Target, the CRISPR type III-A associated protein Csm2 from Thermotogota: MNLSSMDFEDIEKRAQDIVEKLSGGKGDGQGYSSFVRNLYDIVRKINYTGNASIVKAKILLLYHISRKMDKKGKEEKKTLEELRKVLIGACNEMIEAGDEKKEEIFNKLKIFLQALIAGMKYKEVMNTMSRGR

Starting binder, a 118-residue nanobody: QVQLQESGGGLVQAGGSLRLSCAASGSTSNIIYTGWYRQAPGKEREFVAAIIVGSTKHYADSVKGRFTISRDNAKNTVYLQMNSLKPEDTAVYYCAVFTISETDEDYWGQGTQVTVSS

Modelled complex:
Amino acid sequence: MNLSSMDFEDIEKRAQDIVEKLSGGKGDGQGYSSFVRNLYDIVRKINYTGNASIVKAKILLLYHISRKMDKKGKEEKKTLEELRKVLIGACNEMIEAGDEKKEEIFNKLKIFLQALIAGMKYKEVMNTMSRGR
Amino acid sequence: QVQLQESGGGLVQAGGSLRLSCAASGSTSNIIYTGWYRQAPGKEREFVAAIIVGSTKHYADSVKGRFTISRDNAKNTVYLQMNSLKPEDTAVYYCAVFTISETDEDYWGQGTQVTVSS
């Protein structure tokens, strides 16, 4: 389902589902906080009124997600592919949309990434409190 | 920079209710996570509740069904409604926010005392 067709509650729920899948993995142990923060930095710098800016962001997102997938297990790769589809799908929708719709999709994309970051912060808090018990 | 002002603490009988407030000022548009924590004397600080971005809420098992976190965006204020209070809820309650900008930062309130008498 594309971000453009989701309300903000559904966008947050989608983000938290991805956080759960990535946080449950027993991968490199570093987690995904800096990775998702970097994706957010790429998106927040988009000039959504210009397709060239959106295309540049799309290329950077693909690059960073592909690099993150390298040497990951099957379940982590599957989840990162879900993330890729959401982000690249939103960029493709922005490219095809008129200006008012571009802004709407851009705001939803930012909220989606903020929800990922916030969900990962919650997981860090829970890990810290669990260990401190 | 974000400044937090907590209020609403006090003394209450077991079974009673209190509503804590965490008012944020400054660069509040960067806040993506607000949490409530508590620390009883001689114990480690523990998580109580959180609200992320707009609506997703989380609660510690010990407070589920009794505490409700909510946000008033017009006032930049997050609330913790505490019902069916128990002596075990006695603690200093802190709010904290997580912001994202050029750097990621945590900001903490000063704390407000909640005392539940039996």
């Amino acid at each position: 389902m594309n971000l453009s067709s989701m309300d903000f509650e559904d966008i947050e729920k989608r983000a938290q589902d991805i956080v759960e899948k990535l946080s449950g993995g027993k991968g490199d142990g570093q987690g995904y906080s800096s990775f998702v923060r970097n994706l957010y930095d790429i998106v927040r710098k988009i000039n959504y009124t210009g397709n060239a800016s959106i295309v540049k962001a799309k290329i950077l997102l693909l690059y960073h997600i592909s690099r993150k997938m390298d040497k990951k297990g099957k379940e982590e790769k599957k989840t990162l592919e879900e993330l890729r589809k959401v982000l690249i799908g939103a960029c493709n929708e922005m490219i095809e949309a008129g200006d008012e719709k571009k802004e709407e999709i851009f705001n939803k994309l930012k909220i989606f990434l903020q929800a990922l970051i916030a969900g990962m912060k919650y997981k860090e808090v829970m890990n810290t409190m669990s260990r401190g018990r | 920079q974000v400044q937090l002002q907590e209020s609403g603490g006090g003394l209450v009988q077991a079974g009673g209710s209190l509503r804590l407030s965490c008012a944020a000022s400054g660069s509040t548009s960067n806040i993506i996570y607000t949490g409530w924590y508590r620390q009883a004397p001689g114990k480690e600080r523990e998580f109580v509740a959180a609200i992320i971005v707009g609506s997703t809420k989380h609660y510690a098992d010990s407070v589920k069904g009794r505490f409700t976190i909510s946000r008033d965006n017009a006032k930049n204020t997050v609330y913790l409604q505490m019902n069916s209070l128990k002596p075990e809820d006695t603690a200093v309650y802190y709010c904290a926010v997580f912001t994202i900008s050029e750097t990621d930062e945590d900001y903490w309130g000063q704390g407000t005392q909640v005392t539940v008498s039996s």

The site is a largely helical surface. At its centre, the binder's Ile32, Ile52, Val53 and Ile100 cover a mostly nonpolar patch around target Ile111, Gln114, Ala115, Ile117 and Ala118. Further along, the binder's Tyr33, Tyr37, Phe47, His58 and Phe98 gather around target Lys121, Tyr122, Val125, Met126 and Met129. CDR2 hydrogen-bonds to target Glu12, while Asp104 and Asp106 in CDR3 form salt bridges with target Arg37 and Lys121, respectively. Numbering is sequential along each chain and follows no antibody scheme.

Every structure and binding verdict here is computed, with nothing measured. Each candidate is built on the reference, meaning the best design so far, and compared with it.

Under V53Y plus I100D, the interface is predicted to become far weaker. In the reference, binder Val53 lies against target Ile111, Gln114 and Ala115, and binder Ile100 against target Arg37, Tyr40 and Ile117. The candidate cannot be placed reliably on the target. Tyrosine may be too bulky, or aspartate too costly to bury, but the two effects can't be separated.

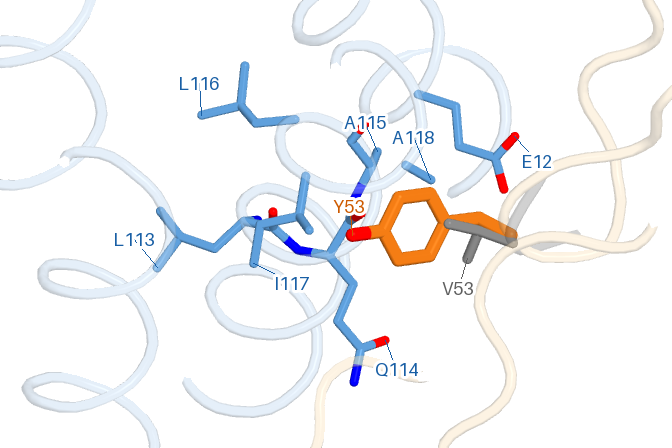
V53Y overlaid on the earlier pose near target Glu12, Gln114 and Ala115, with the old side chain gray, the new one orange and target residues blue. The close-ups each come from a single predicted structure, whose polar contacts are dashed; the text follows the consensus of the predictions, so the two can differ.

What Y33R produces is much weaker predicted binding. The CDR1 tyrosine rests against target Lys121 and Tyr122, and with arginine no dependable binding mode emerges. The likely trouble is losing an aromatic face while putting a positive charge beside a lysine.

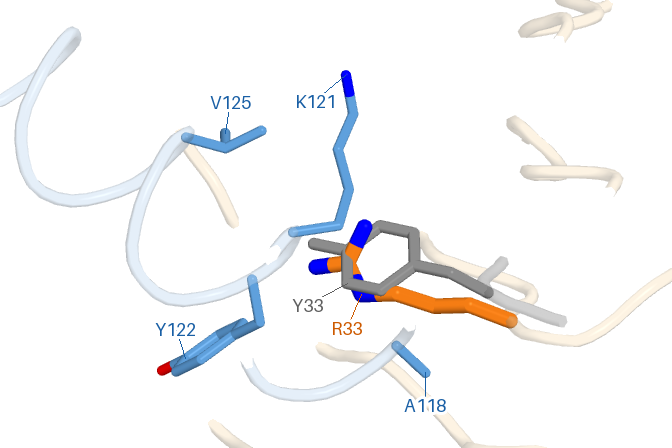
Y33R with target Ala118, Lys121, Tyr122 and Val125.

T56I seems binding-neutral in the prediction. The CDR2 threonine hydrogen-bonds to target Glu12 through both backbone and side chain. Isoleucine simply leans on that glutamate, and binder Ile52 loses its contact with target Gln16. The new packing may offset the losses, especially as neighbouring residues still bond to Glu12. The reference keeps its threonine.

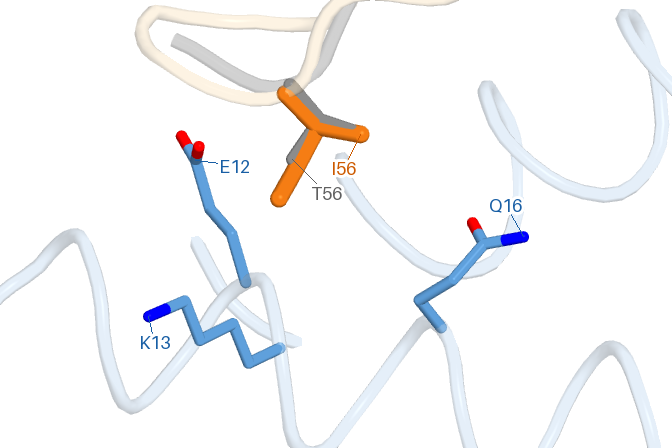
T56I with target Glu12, Lys13 and Gln16.

H58Q renders the modelled binder far less sticky toward the target. His58 in CDR2 sits against target Tyr122, and the glutamine version finds no convincing fit. Glutamine can still hydrogen-bond but has no ring, which suggests that the ring is what matters here.

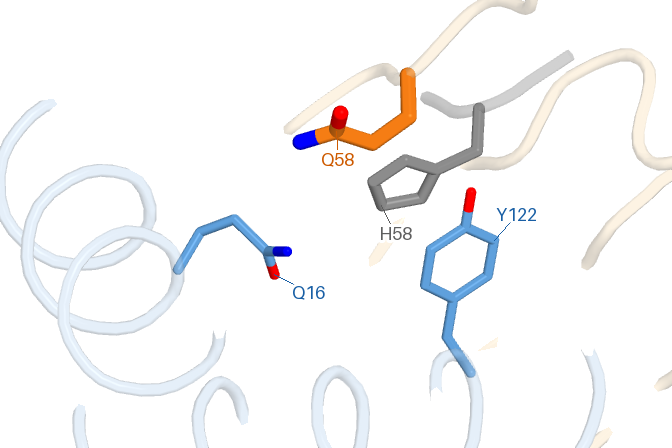
H58Q with target Gln16 and Tyr122.

With I32V plus S101T, predicted affinity falls sharply. Ile32 in CDR1 touches target Gln114, Ile117 and Ala118, while the backbone of Ser101 in CDR3 bonds to target Arg37. Both swaps are conservative, yet the candidate's position becomes uncertain. Valine might underfill the patch, or threonine's branch might disturb the loop.

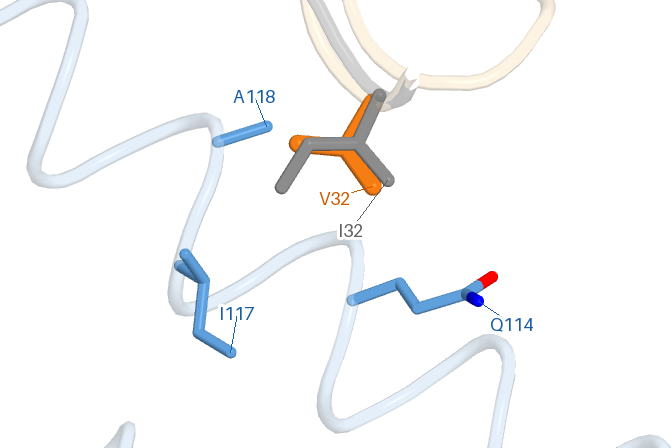
I32V with target Gln114, Ile117 and Ala118.

The candidate carrying V53N and I100W is expected to bind far more weakly than the reference. It replaces the binder's aliphatic contacts around target Ala115 and Ile117, and yields no trustworthy complex. Asparagine may be too polar and tryptophan too large, though either alone could account for the loss.

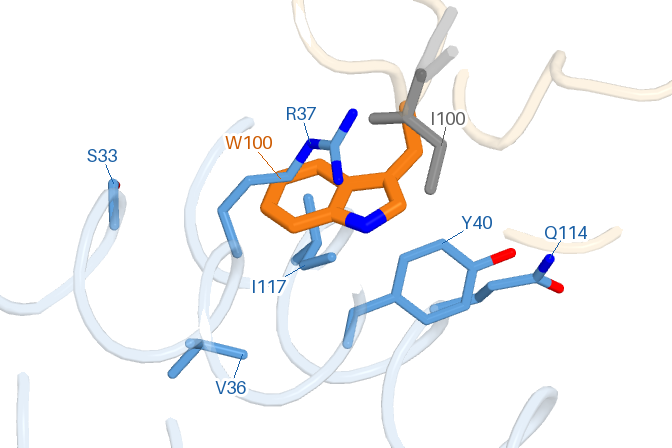
I100W overlaid on the earlier pose near target Arg37, Tyr40, Gln114 and Ile117.

Under I32S, the computed interface becomes far weaker. Serine offers little to replace isoleucine's contact with target Gln114, Ile117 and Ala118, and the binder no longer settles into a clear position. As a lone swap, it points to a need for hydrophobic bulk here.

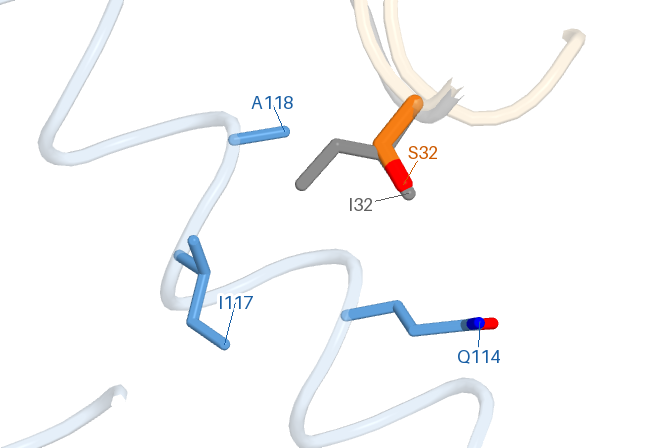
I32S with target Gln114, Ile117 and Ala118.

Together, S101D and E102D produce weaker predicted binding. Binder Asp101 keeps the backbone bond to target Arg37. Binder Glu102 only grazes that arginine, whereas Asp102 gains a salt bridge with target Arg44. The contacts don't explain the decline, but they show that an extra salt bridge need not improve a design.

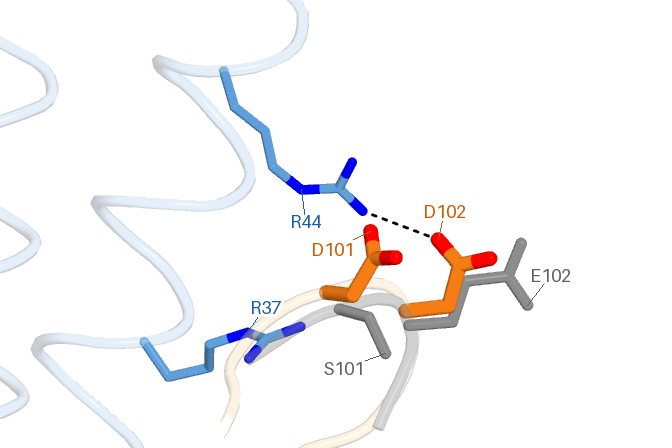
S101D and E102D with target Arg37 and Arg44.

D104Q seems to hurt modelled binding badly. The binder's aspartate pairs with target Arg37, and with neutral glutamine there is no reliable pose to inspect. That salt bridge is probably an anchor for CDR3, although the swap changes length as well as charge.

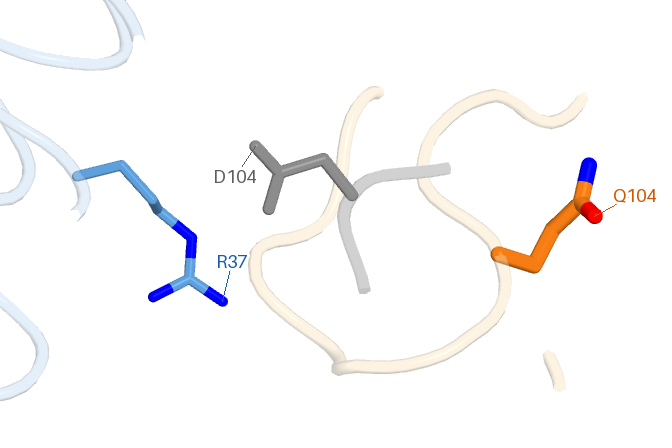
D104Q overlaid on the earlier pose beside target Arg37.

S101R is predicted to make the binder less sticky. The backbone bond to target Arg37 survives, so no lost contact accounts for it. Repulsion between the arginines is possible, but the candidate with aspartate here also declines, so the loop may simply prefer a small, neutral residue.

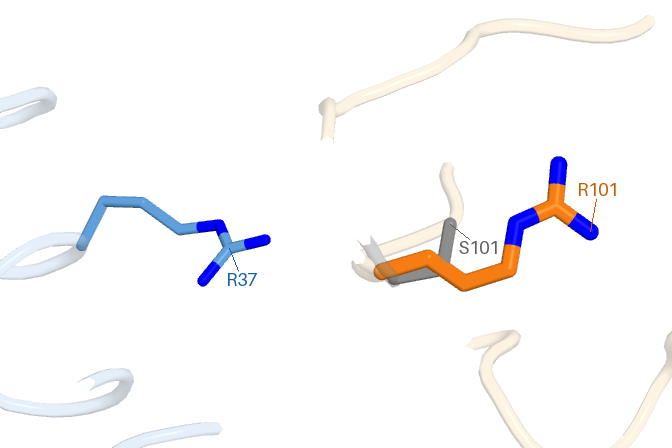
S101R with target Arg37.

For Y33N plus D104E, computed affinity drops steeply. The binder gives up the ring that meets target Lys121 and Tyr122, and lengthens the acid that pairs with target Arg37. No credible complex results. Since replacing Tyr33 can be very damaging by itself, this says little about whether glutamate is tolerated at 104.

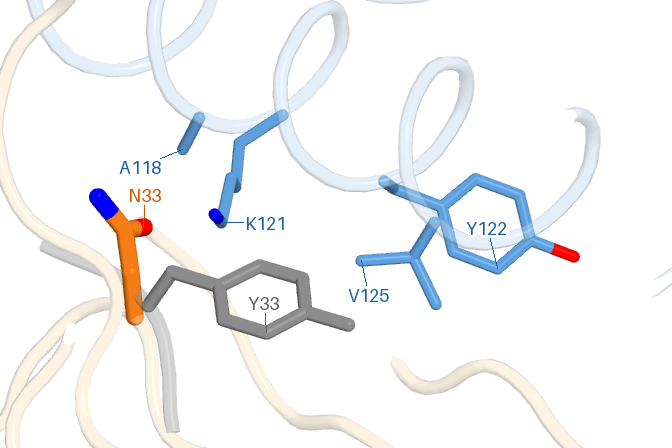
Y33N overlaid on the earlier pose near target Ala118, Lys121, Tyr122 and Val125.

With Y33Q and H58V, the nanobody is predicted to bind much more weakly than the reference. Both original side chains contact target Tyr122, and without them the placement is unresolved. This fits a preference for rings around that tyrosine, without showing which swap costs more.

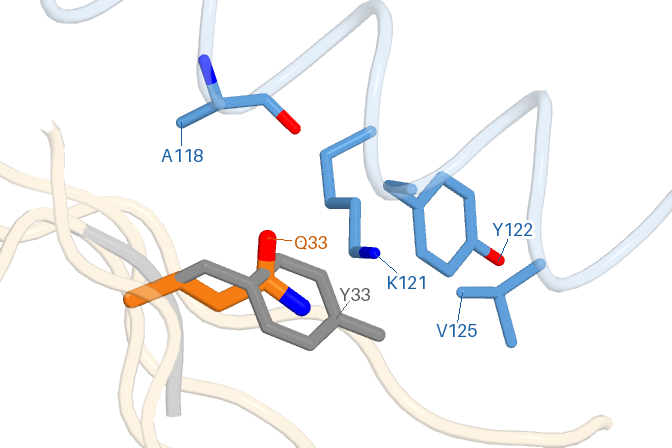
Y33Q with target Ala118, Lys121, Tyr122 and Val125.

Under H58Y, the interface is predicted to become stronger. Like histidine, the new tyrosine lies against target Tyr122, and it adds a hydrogen bond to target Gln16. It plausibly succeeds where glutamine fails because it keeps a ring while carrying a polar group further out. This candidate becomes the reference.

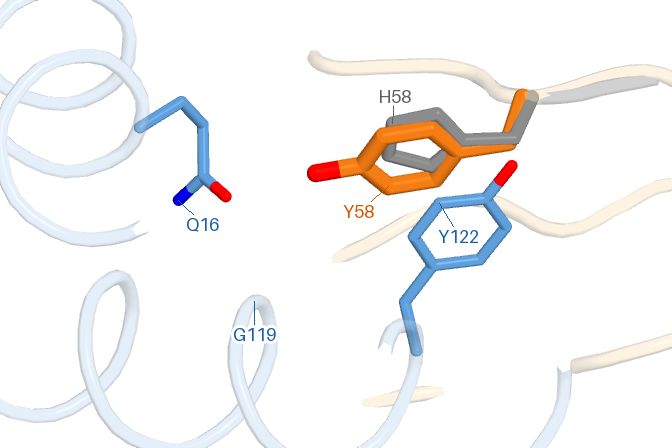
H58Y with target Gln16, Gly119 and Tyr122.

What V53I and G54V produce, on top of H58Y, is tighter predicted binding. Binder Ile53 retains valine's contacts with target Gln114 and Ala115 and adds a backbone bond to target Glu12. Binder Val54 keeps glycine's backbone bond to Glu12, and now also nestles against target Phe8, Glu9 and Glu12. Filling the space that glycine leaves empty is an appealing explanation, but neither swap is tested alone. Both are carried into the new reference.

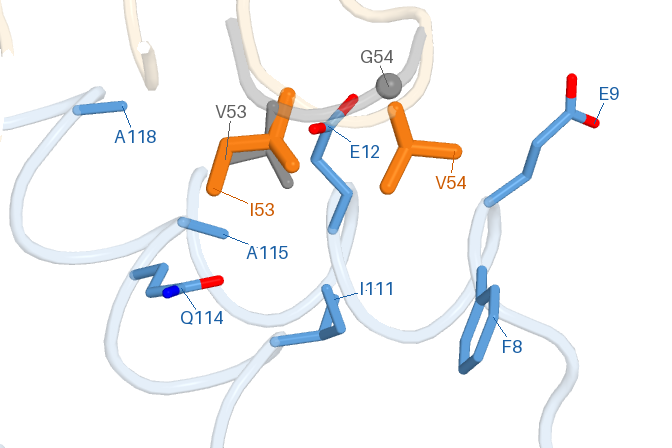
V53I and G54V with target Phe8, Glu9, Glu12, Gln114 and Ala115.

I32R plus D106Y seems to hurt predicted binding severely. Binder Arg32 contacts and hydrogen-bonds to target Gln114, abandoning isoleucine's hold on Ile117 and Ala118. Binder Tyr106 only brushes target Lys121 and Val125, where aspartate makes a salt bridge to the lysine.

The effects spread, too. Binder Tyr33 loses target Lys121 and binder Phe47 loses target Val125, while CDR3 picks up contacts with target Arg37, Gln114 and Ile117. Those gains apparently cannot repay the lost packing and charge pairing, and both swaps are dropped.

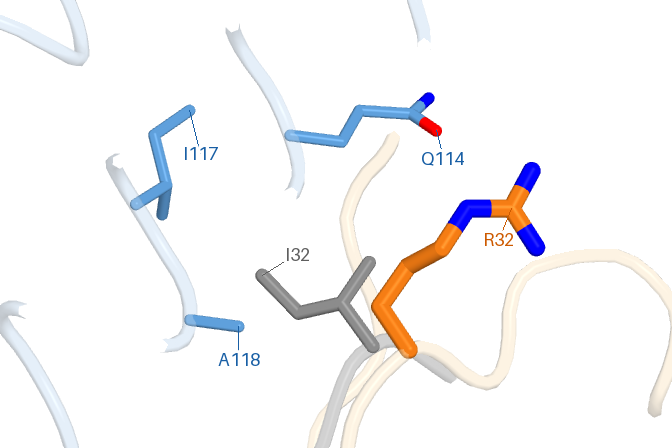
I32R with target Gln114, Ile117 and Ala118.

The Y33V candidate is expected to bind more weakly than the reference. Valine touches target Ala118 but loses tyrosine's contacts with Lys121 and Tyr122, so being hydrophobic seems insufficient without the ring's reach. The penalty is milder than for arginine, though the improved CDR2 may be cushioning it.

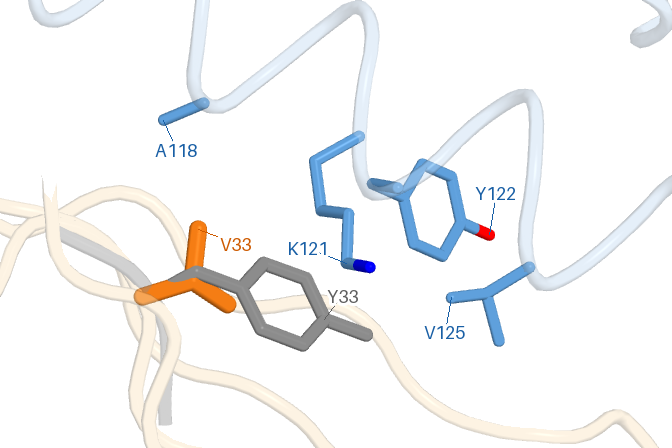
Y33V with target Ala118, Lys121, Tyr122 and Val125.

The best design overall carries V53I, G54V and H58Y. Its interface is modelled with confidence, and it is predicted to bind far better than the starting nanobody.

Its sequence: QVQLQESGGGLVQAGGSLRLSCAASGSTSNIIYTGWYRQAPGKEREFVAAIIIVSTKYYADSVKGRFTISRDNAKNTVYLQMNSLKPEDTAVYYCAVFTISETDEDYWGQGTQVTVSS

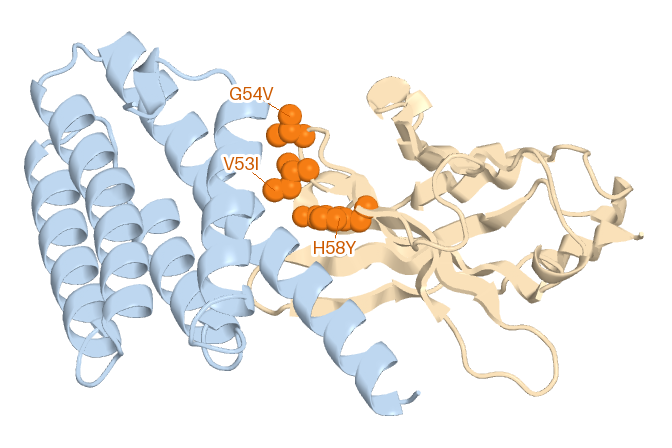
The whole final complex, with the target pale blue, the binder pale orange and the side chains changed by V53I, G54V and H58Y as orange spheres.

For this target, the predictions favor an aliphatic centre. That means isoleucine at binder position 32 over target Ile117 and Ala118, and the Ile53 and Val54 pair spanning from target Gln114 and Ala115 to Phe8, Glu9 and Glu12. Binder Ile100, against target Tyr40 and Ile117, looks worth keeping, although it is only ever changed alongside position 53. Around target Tyr122 they favor rings, with tyrosine at binder position 33 also covering Lys121 and tyrosine at 58 reaching Gln16. The binder's Tyr37, Phe47 and Phe98 extend that aromatic surface but are untested.

At the polar edges, the favored design holds target Glu12 with the backbone of CDR2, where position 56 accepts threonine or isoleucine. It keeps binder Asp104 opposite target Arg37, a small serine at 101 and, on less direct evidence, binder Asp106 opposite target Lys121. The predictions argue against polar or charged residues in the aliphatic centre, removing the rings at 33 or 58, placing a charge at 101 and neutralizing 104.